# Shaping a nanobody against the ribosomal silencing factor RsfS

The starting design is a 124-residue nanobody (VHH) whose three binding loops, the CDRs, all rest on ribosomal silencing factor RsfS from Porphyromonas. Nothing here is measured: structures and outcomes alike are computed.

Target: MTTSTTTHERTEALVHSIVEGLRAKKGHAITILDLHRLHDRPTDYMIIAESNSPTGISTLEESVREVVEEQAGERPIRVHKGSGEWIAMDYVDAMVHLFTPELRTFYHLEQMWEDADMTRLEDEA

Starting design: QVQLQESGGGLVQAGGSLRLSCAASGRSFSIYNMGWFRQAPGKEREFVATVSWLSGRTVYADFVKGRFTLSRDNAKNMVYLQMNSLKPEDTAVYYCGAANPRYSRRSVENVDYWGQGTQVTVSS

Numbering runs sequentially along each chain, not by an antibody scheme.

The nanobody sits across the target's first helix. In CDR2, W53 and L54 lie against target V15 on that helix and I32 on a strand, with W53 also reaching H16 and L54 reaching E12 and Y45. Binder S52 and S55 hydrogen-bond to target E12, and binder R57 leans on target H8.

In CDR1, R27 forms a salt bridge with target E124, while I31 meets target H16 and L121. In CDR3, P101 rests on target H16, and R102 bonds to the backbone of target Q71.

Each mutant is made from, and compared with, the incumbent, meaning the best design so far. All changes are in the binder.

## I31L, N33S, R102G

Q: Would the I31L, N33S, R102G mutant be a stronger or a weaker candidate?

A: Much weaker, the prediction suggests. In the starting design, I31 bonds through its backbone to target H16, R102 holds target Q71, and N33 has no lasting contact. The mutant cannot be placed reliably, so its contacts are unknown. Glycine strips away the side chain at 102 and may loosen CDR3, but any of the changes could contribute.

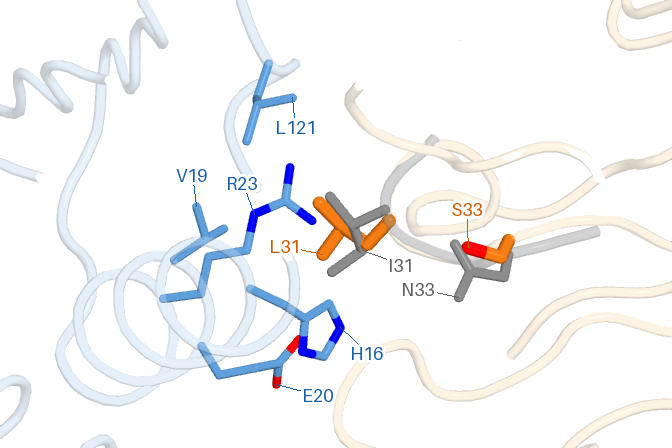
I31L and N33S with target H16, R23 and L121; old side chains are gray, new ones orange and target residues blue. Here and below, any dashes link polar atoms that lie close in one sampled model; some don't hold up in repeat predictions, and the text doesn't count them.

## S28N, I31L

Q: How do S28N and I31L change predicted binding?

A: They boost predicted binding, and this mutant becomes the incumbent. Where S28 has no steady partner, the longer N28 hydrogen-bonds to target R23. L31 keeps the backbone bond to target H16 and the contact with L121, but its packing moves from H16 to R23. Engaging this arginine with both an amide and a nonpolar side chain may explain the gain. Leucine at 31 is evidently acceptable, which casts suspicion on N33S or R102G in the previous mutant.

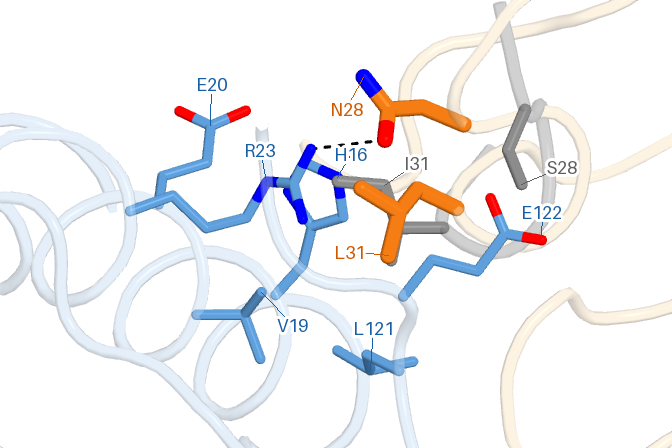
S28N and I31L with target H16, R23 and L121.

## S55I, N100A, R106G

Q: Is modelled binding gained or reduced with S55I, N100A and R106G?

A: Greatly reduced, in the model. Isoleucine lacks the hydroxyl with which S55 bonds to target E12, and instead lies against E12 and bonds through its backbone. Position 100 still grazes target H16, while G106 gives up a faint contact with target E9. The nanobody shifts, gaining contacts with target V19 and E12 but losing R102's packing against target Q71. A greasy group beside a carboxylate may be part of the cost.

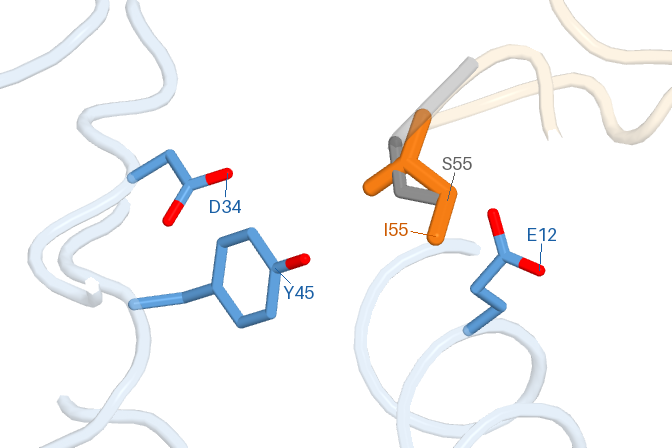
S55I with target E12, D34 and Y45.

## L54W, T58D, N100L

Q: At a best estimate, do L54W, T58D and N100L strengthen, weaken or preserve binding?

A: They weaken it sharply, by this estimate. In the incumbent, L54 nestles among target E12, V15, I32 and Y45, whereas binder T58 and N100 make little or no contact. No dependable pose emerges for the mutant. Tryptophan may simply be the wrong shape for the leucine's site.

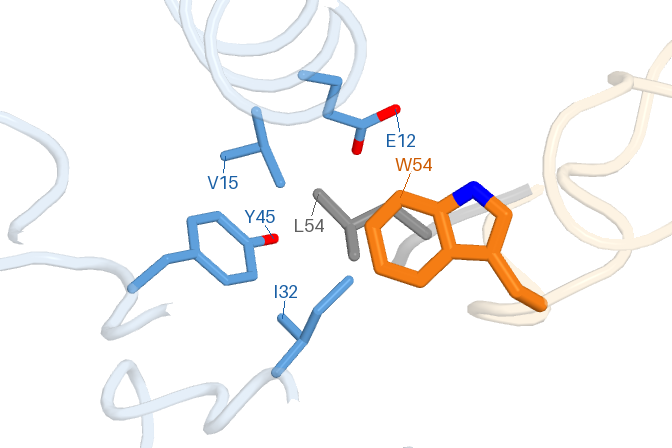
L54W laid onto the incumbent's pose, with target E12, V15, I32 and Y45.

## L31W, W53I, R102H

Q: Is the L31W, W53I, R102H mutant predicted to strengthen or weaken binding?

A: It is predicted to weaken it greatly. Every loop is altered at a contact point: L31 against target R23 and L121, W53 against target V15, H16 and I32, and R102 against target Q71. The mutant's placement is uncertain. Added bulk at 31, a lost aromatic face at 53 and shorter reach at 102 are all plausible causes.

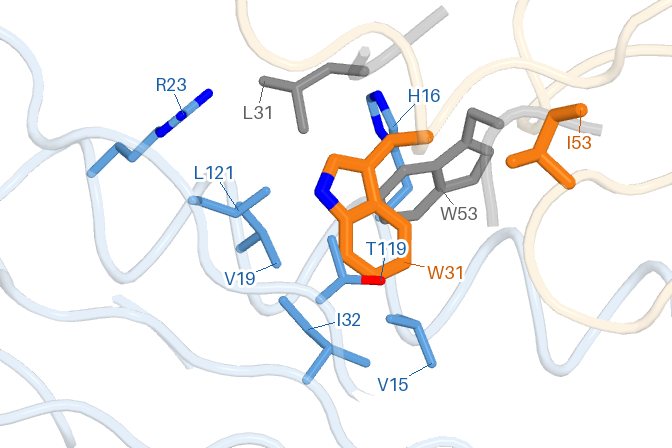
L31W and W53I with target V15, H16, R23, I32 and L121.

## S30G, L54K, P101H

Q: Would S30G, L54K and P101H make a stronger or a weaker candidate?

A: A far weaker one, as computed. Binder S30 only brushes target L121, but L54 covers the nonpolar patch around target V15 and I32, and P101 rests on target H16. The mutant finds no convincing position. Lysine would bring a charge to that patch, and losing proline may relax CDR3.

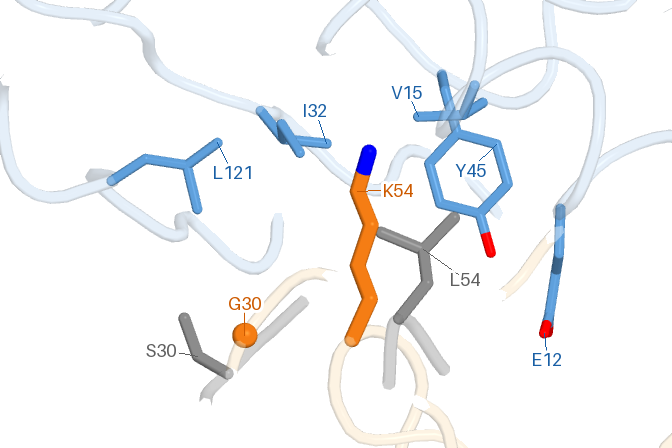
L54K and S30G laid onto the incumbent's pose, with target V15, I32, Y45 and L121.

## L31V, L54F

Q: What are L31V and L54F expected to do to binding?

A: They are expected to erode it badly. Both positions stay hydrophobic, yet no trustworthy pose results. Valine may fall short of target R23 and L121, which L31 reaches, and a rigid ring may not fit where L54 meets target V15, I32 and Y45. Shape seems to matter along with hydrophobicity.

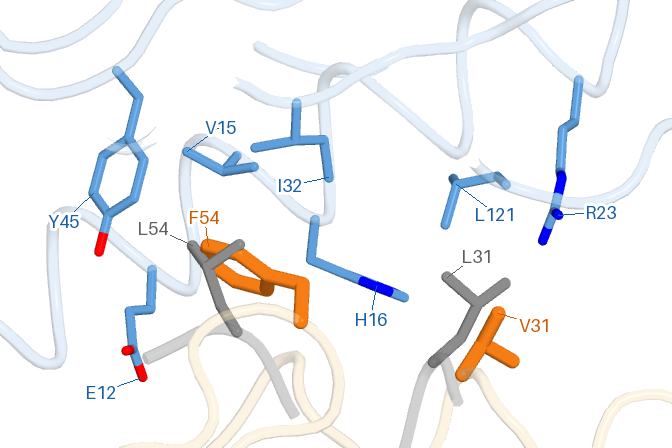
L54F and L31V with target V15, R23, I32, Y45 and L121.

## R57L, S104N, R105P

Q: Is predicted binding gained or reduced with R57L, S104N and R105P?

A: Gained, by the prediction, and these changes join S28N and I31L in the new incumbent. Unlike S104, which has no steady contact, N104 bonds to the backbone of target T3 and lies against T5. L57 and P105 keep the arginines' contacts with target H8 and E9, respectively. Binder S55 also adds a hydrogen bond to target H8 and a backbone bond to target E12. The hold on the target's N-terminal loop may help, as may stiffening by proline, but no change is tested alone.

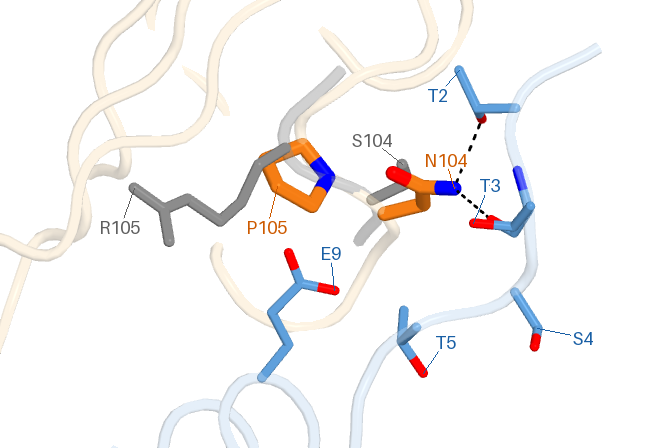
S104N and R105P with target T3, T5 and E9.

## N100S, R106L

Q: Are N100S and R106L estimated to strengthen, weaken or preserve binding?

A: They weaken it greatly, by this estimate. In the new incumbent, R106 forms a salt bridge with target E9, bonds to the backbone of target S4 and rests on target T2. Leucine keeps none of this, while position 100 still skims target H16. Losing the arginine's charge and hydrogen bonds is the likelier cause, though N100S may contribute.

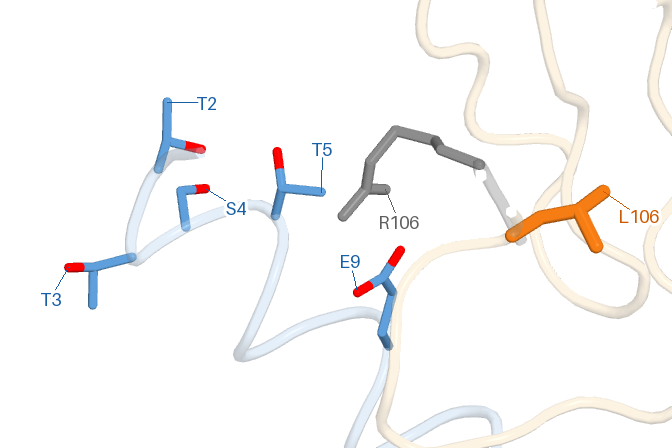
R106L with target T2, S4 and E9.

## L31Q, N100S, R102N

Q: Are L31Q, N100S and R102N predicted to strengthen or weaken binding?

A: They are predicted to weaken it by a wide margin. Q31 hydrogen-bonds to target R23, but loses leucine's packing and the backbone bond to target H16. N102 bonds to target S17 and Q71, replacing arginine's bonds to the backbone of target E70 and Q71. Binder S100 remains marginal. The new polar contacts apparently do not repay what is lost.

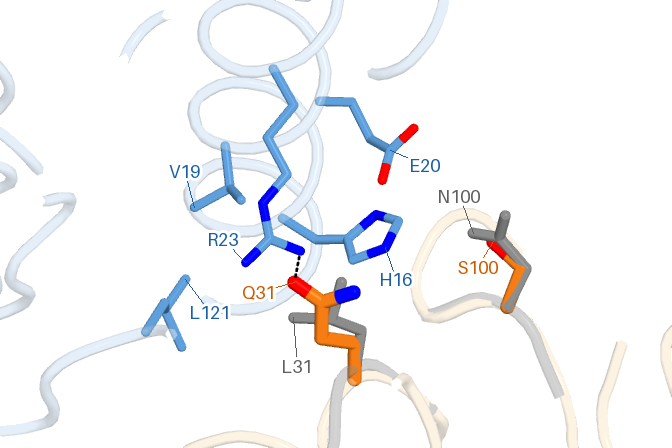
L31Q and N100S with target H16, E20, R23 and L121.

## S52G, W53G, N100H

Q: Would the S52G, W53G, N100H mutant be a stronger or a weaker candidate?

A: Far weaker, according to the model. The glycines remove the hydroxyl that bonds to target E12 and the ring that covers target V15, H16 and I32, and they probably make CDR2 floppier. Histidine replaces an asparagine that only grazes target H16 and E20. The mutant has no reliable pose to examine.

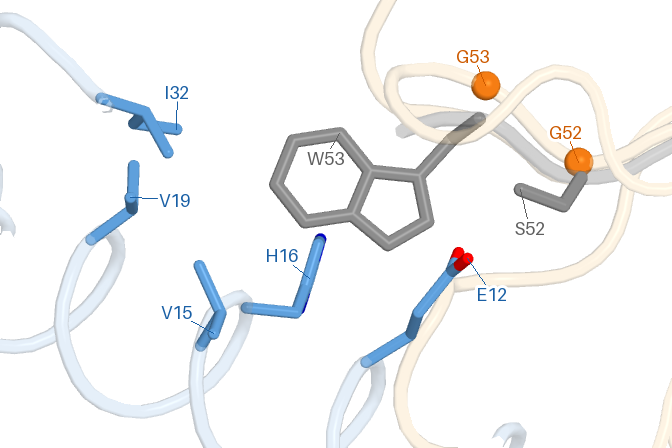
W53G and S52G laid onto the incumbent's pose, with target E12, V15, H16 and I32.

## N100P, R102G, P105R

Q: How do N100P, R102G and P105R change computed binding?

A: They erode computed binding severely. R102G removes the side chain that reaches target E70 and Q71, and P105R restores the original residue beside target E9. Position 100 has little contact to lose, but moving a proline and adding a glycine could reshape CDR3. Where the mutant sits is unresolved.

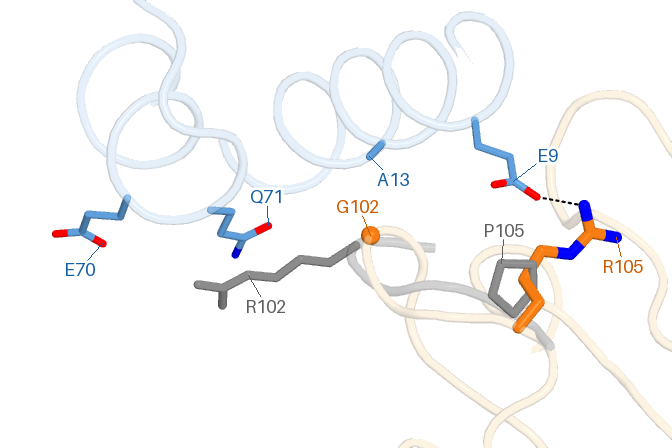
R102G and P105R with target E9, E70 and Q71.

## L54I, S55Q, N104H

Q: Is expected binding gained or reduced with L54I, S55Q and N104H?

A: It is expected to be much reduced. I54 keeps target E12, V15 and Y45 but loses I32. Q55 retains the backbone bond to target E12, yet trades serine's bonds to target H8 and E12 for contact with H36. H104 lies against target T3 and bonds to the backbone of S4, leaving T5. Several modest misfits may add up.

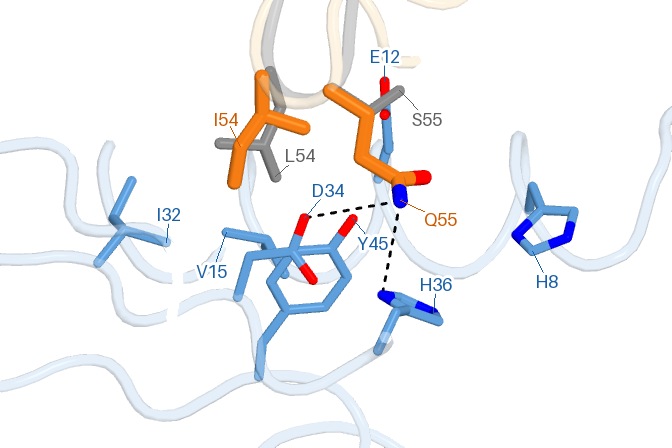
L54I and S55Q with target H8, E12, I32 and H36.

## L31R, L54Q, R106K

Q: What is the best estimate for L31R, L54Q and R106K: is binding strengthened, weakened or preserved?

A: Heavily weakened, by this estimate. Arginine at 31 would put a positive charge where leucine meets target R23, and glutamine at 54 would set an amide against target V15 and I32. Lysine may not reproduce R106's bonds to target S4 and E9. Without a credible pose, these remain inferences.

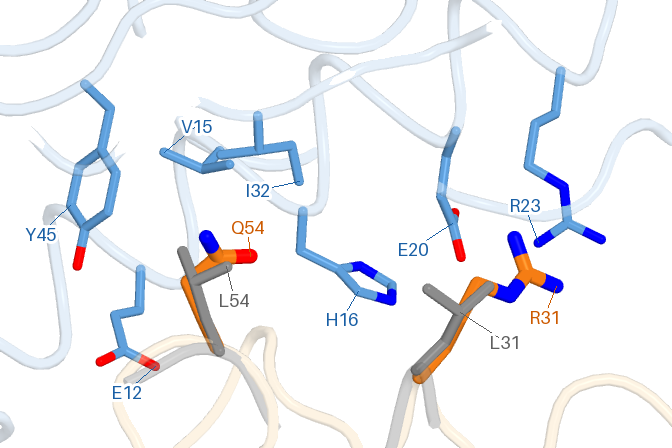
L54Q and L31R laid onto the incumbent's pose, with target V15, R23, I32 and Y45.

## W53Q, R106K

Q: Is the W53Q, R106K mutant predicted to strengthen or weaken binding?

A: It is predicted to weaken it drastically. Glutamine lacks the broad face that W53 presents to target V15, H16 and I32. Lysine keeps the charge that suits target E9, but not arginine's forked hydrogen-bonding group. The mutant's position is too uncertain to show which loss matters more.

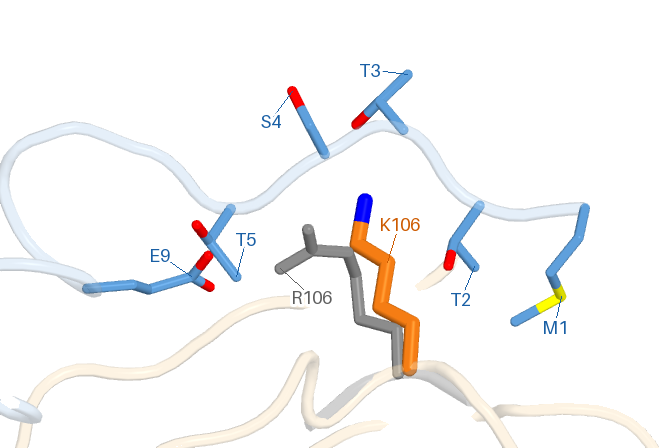
R106K laid onto the incumbent's pose, with target T2, S4 and E9.

## R27V, N28H

Q: Would R27V and N28H make a stronger or a weaker candidate?

A: Neither; it is predicted to be about equivalent, and the incumbent stays. By this stage R27 only brushes target E124 and A125, so valine's lack of contact probably costs little. H28 preserves the hydrogen bond to target R23, suggesting that either polar side chain can serve.

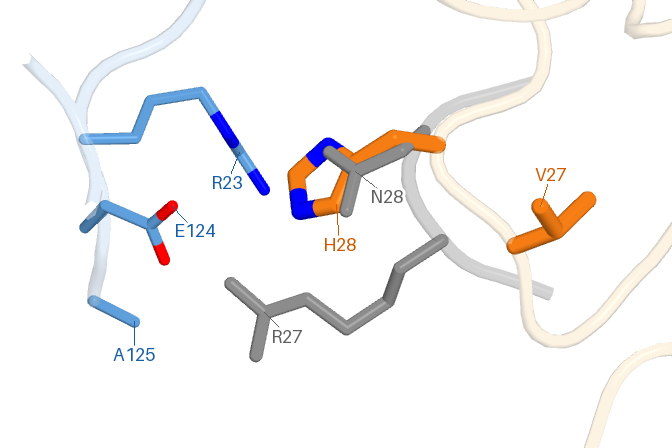
N28H and R27V with target R23, E124 and A125.

## The overall best: S28N, I31L, R57L, S104N, R105P

The design with these five changes is predicted to be far better than the start, and its interface is modelled with confidence.

Final design: QVQLQESGGGLVQAGGSLRLSCAASGRNFSLYNMGWFRQAPGKEREFVATVSWLSGLTVYADFVKGRFTLSRDNAKNMVYLQMNSLKPEDTAVYYCGAANPRYNPRSVENVDYWGQGTQVTVSS

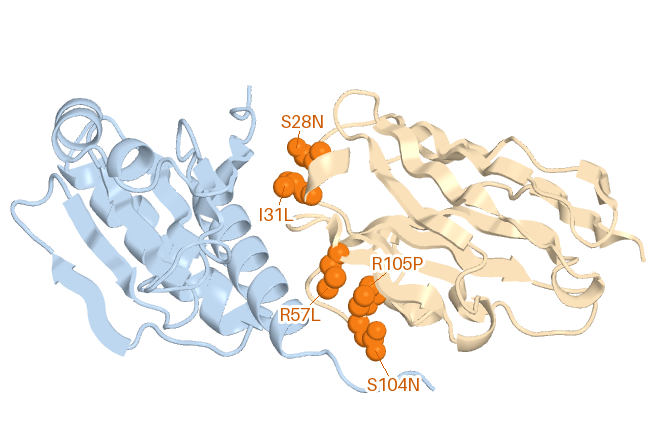
The whole final complex, with the target pale blue, the binder pale orange and side chains that differ from the start as orange spheres.

## What this target wants from a binder

Every mutant combines changes, so preferences at single positions are inferred.

In CDR2, the predictions favor tryptophan at 53 and leucine at 54 over the patch around target V15 and I32, flanked by small hydroxyl side chains at 52 and 55 for target E12. Leucine serves at 57 against target H8.

In CDR1, they favor leucine at 31 against target R23 and L121, and a hydrogen-bond acceptor such as asparagine or histidine at 28. Binder R27 appears dispensable.

In CDR3, they favor arginine at 102 for the backbone of target E70 and Q71, and arginine at 106 for target E9 and S4. Asparagine at 104 engages the target's N-terminal loop, and prolines at 101 and 105 rest on its first helix.

The predictions argue against shrinking binder W53, enlarging S55, replacing R102 or R106, or substituting L54, even with another hydrophobic residue. Binder N100 is also best kept: every mutant that alters it fares far worse, although its slight contacts do not explain this and the accompanying changes may be responsible.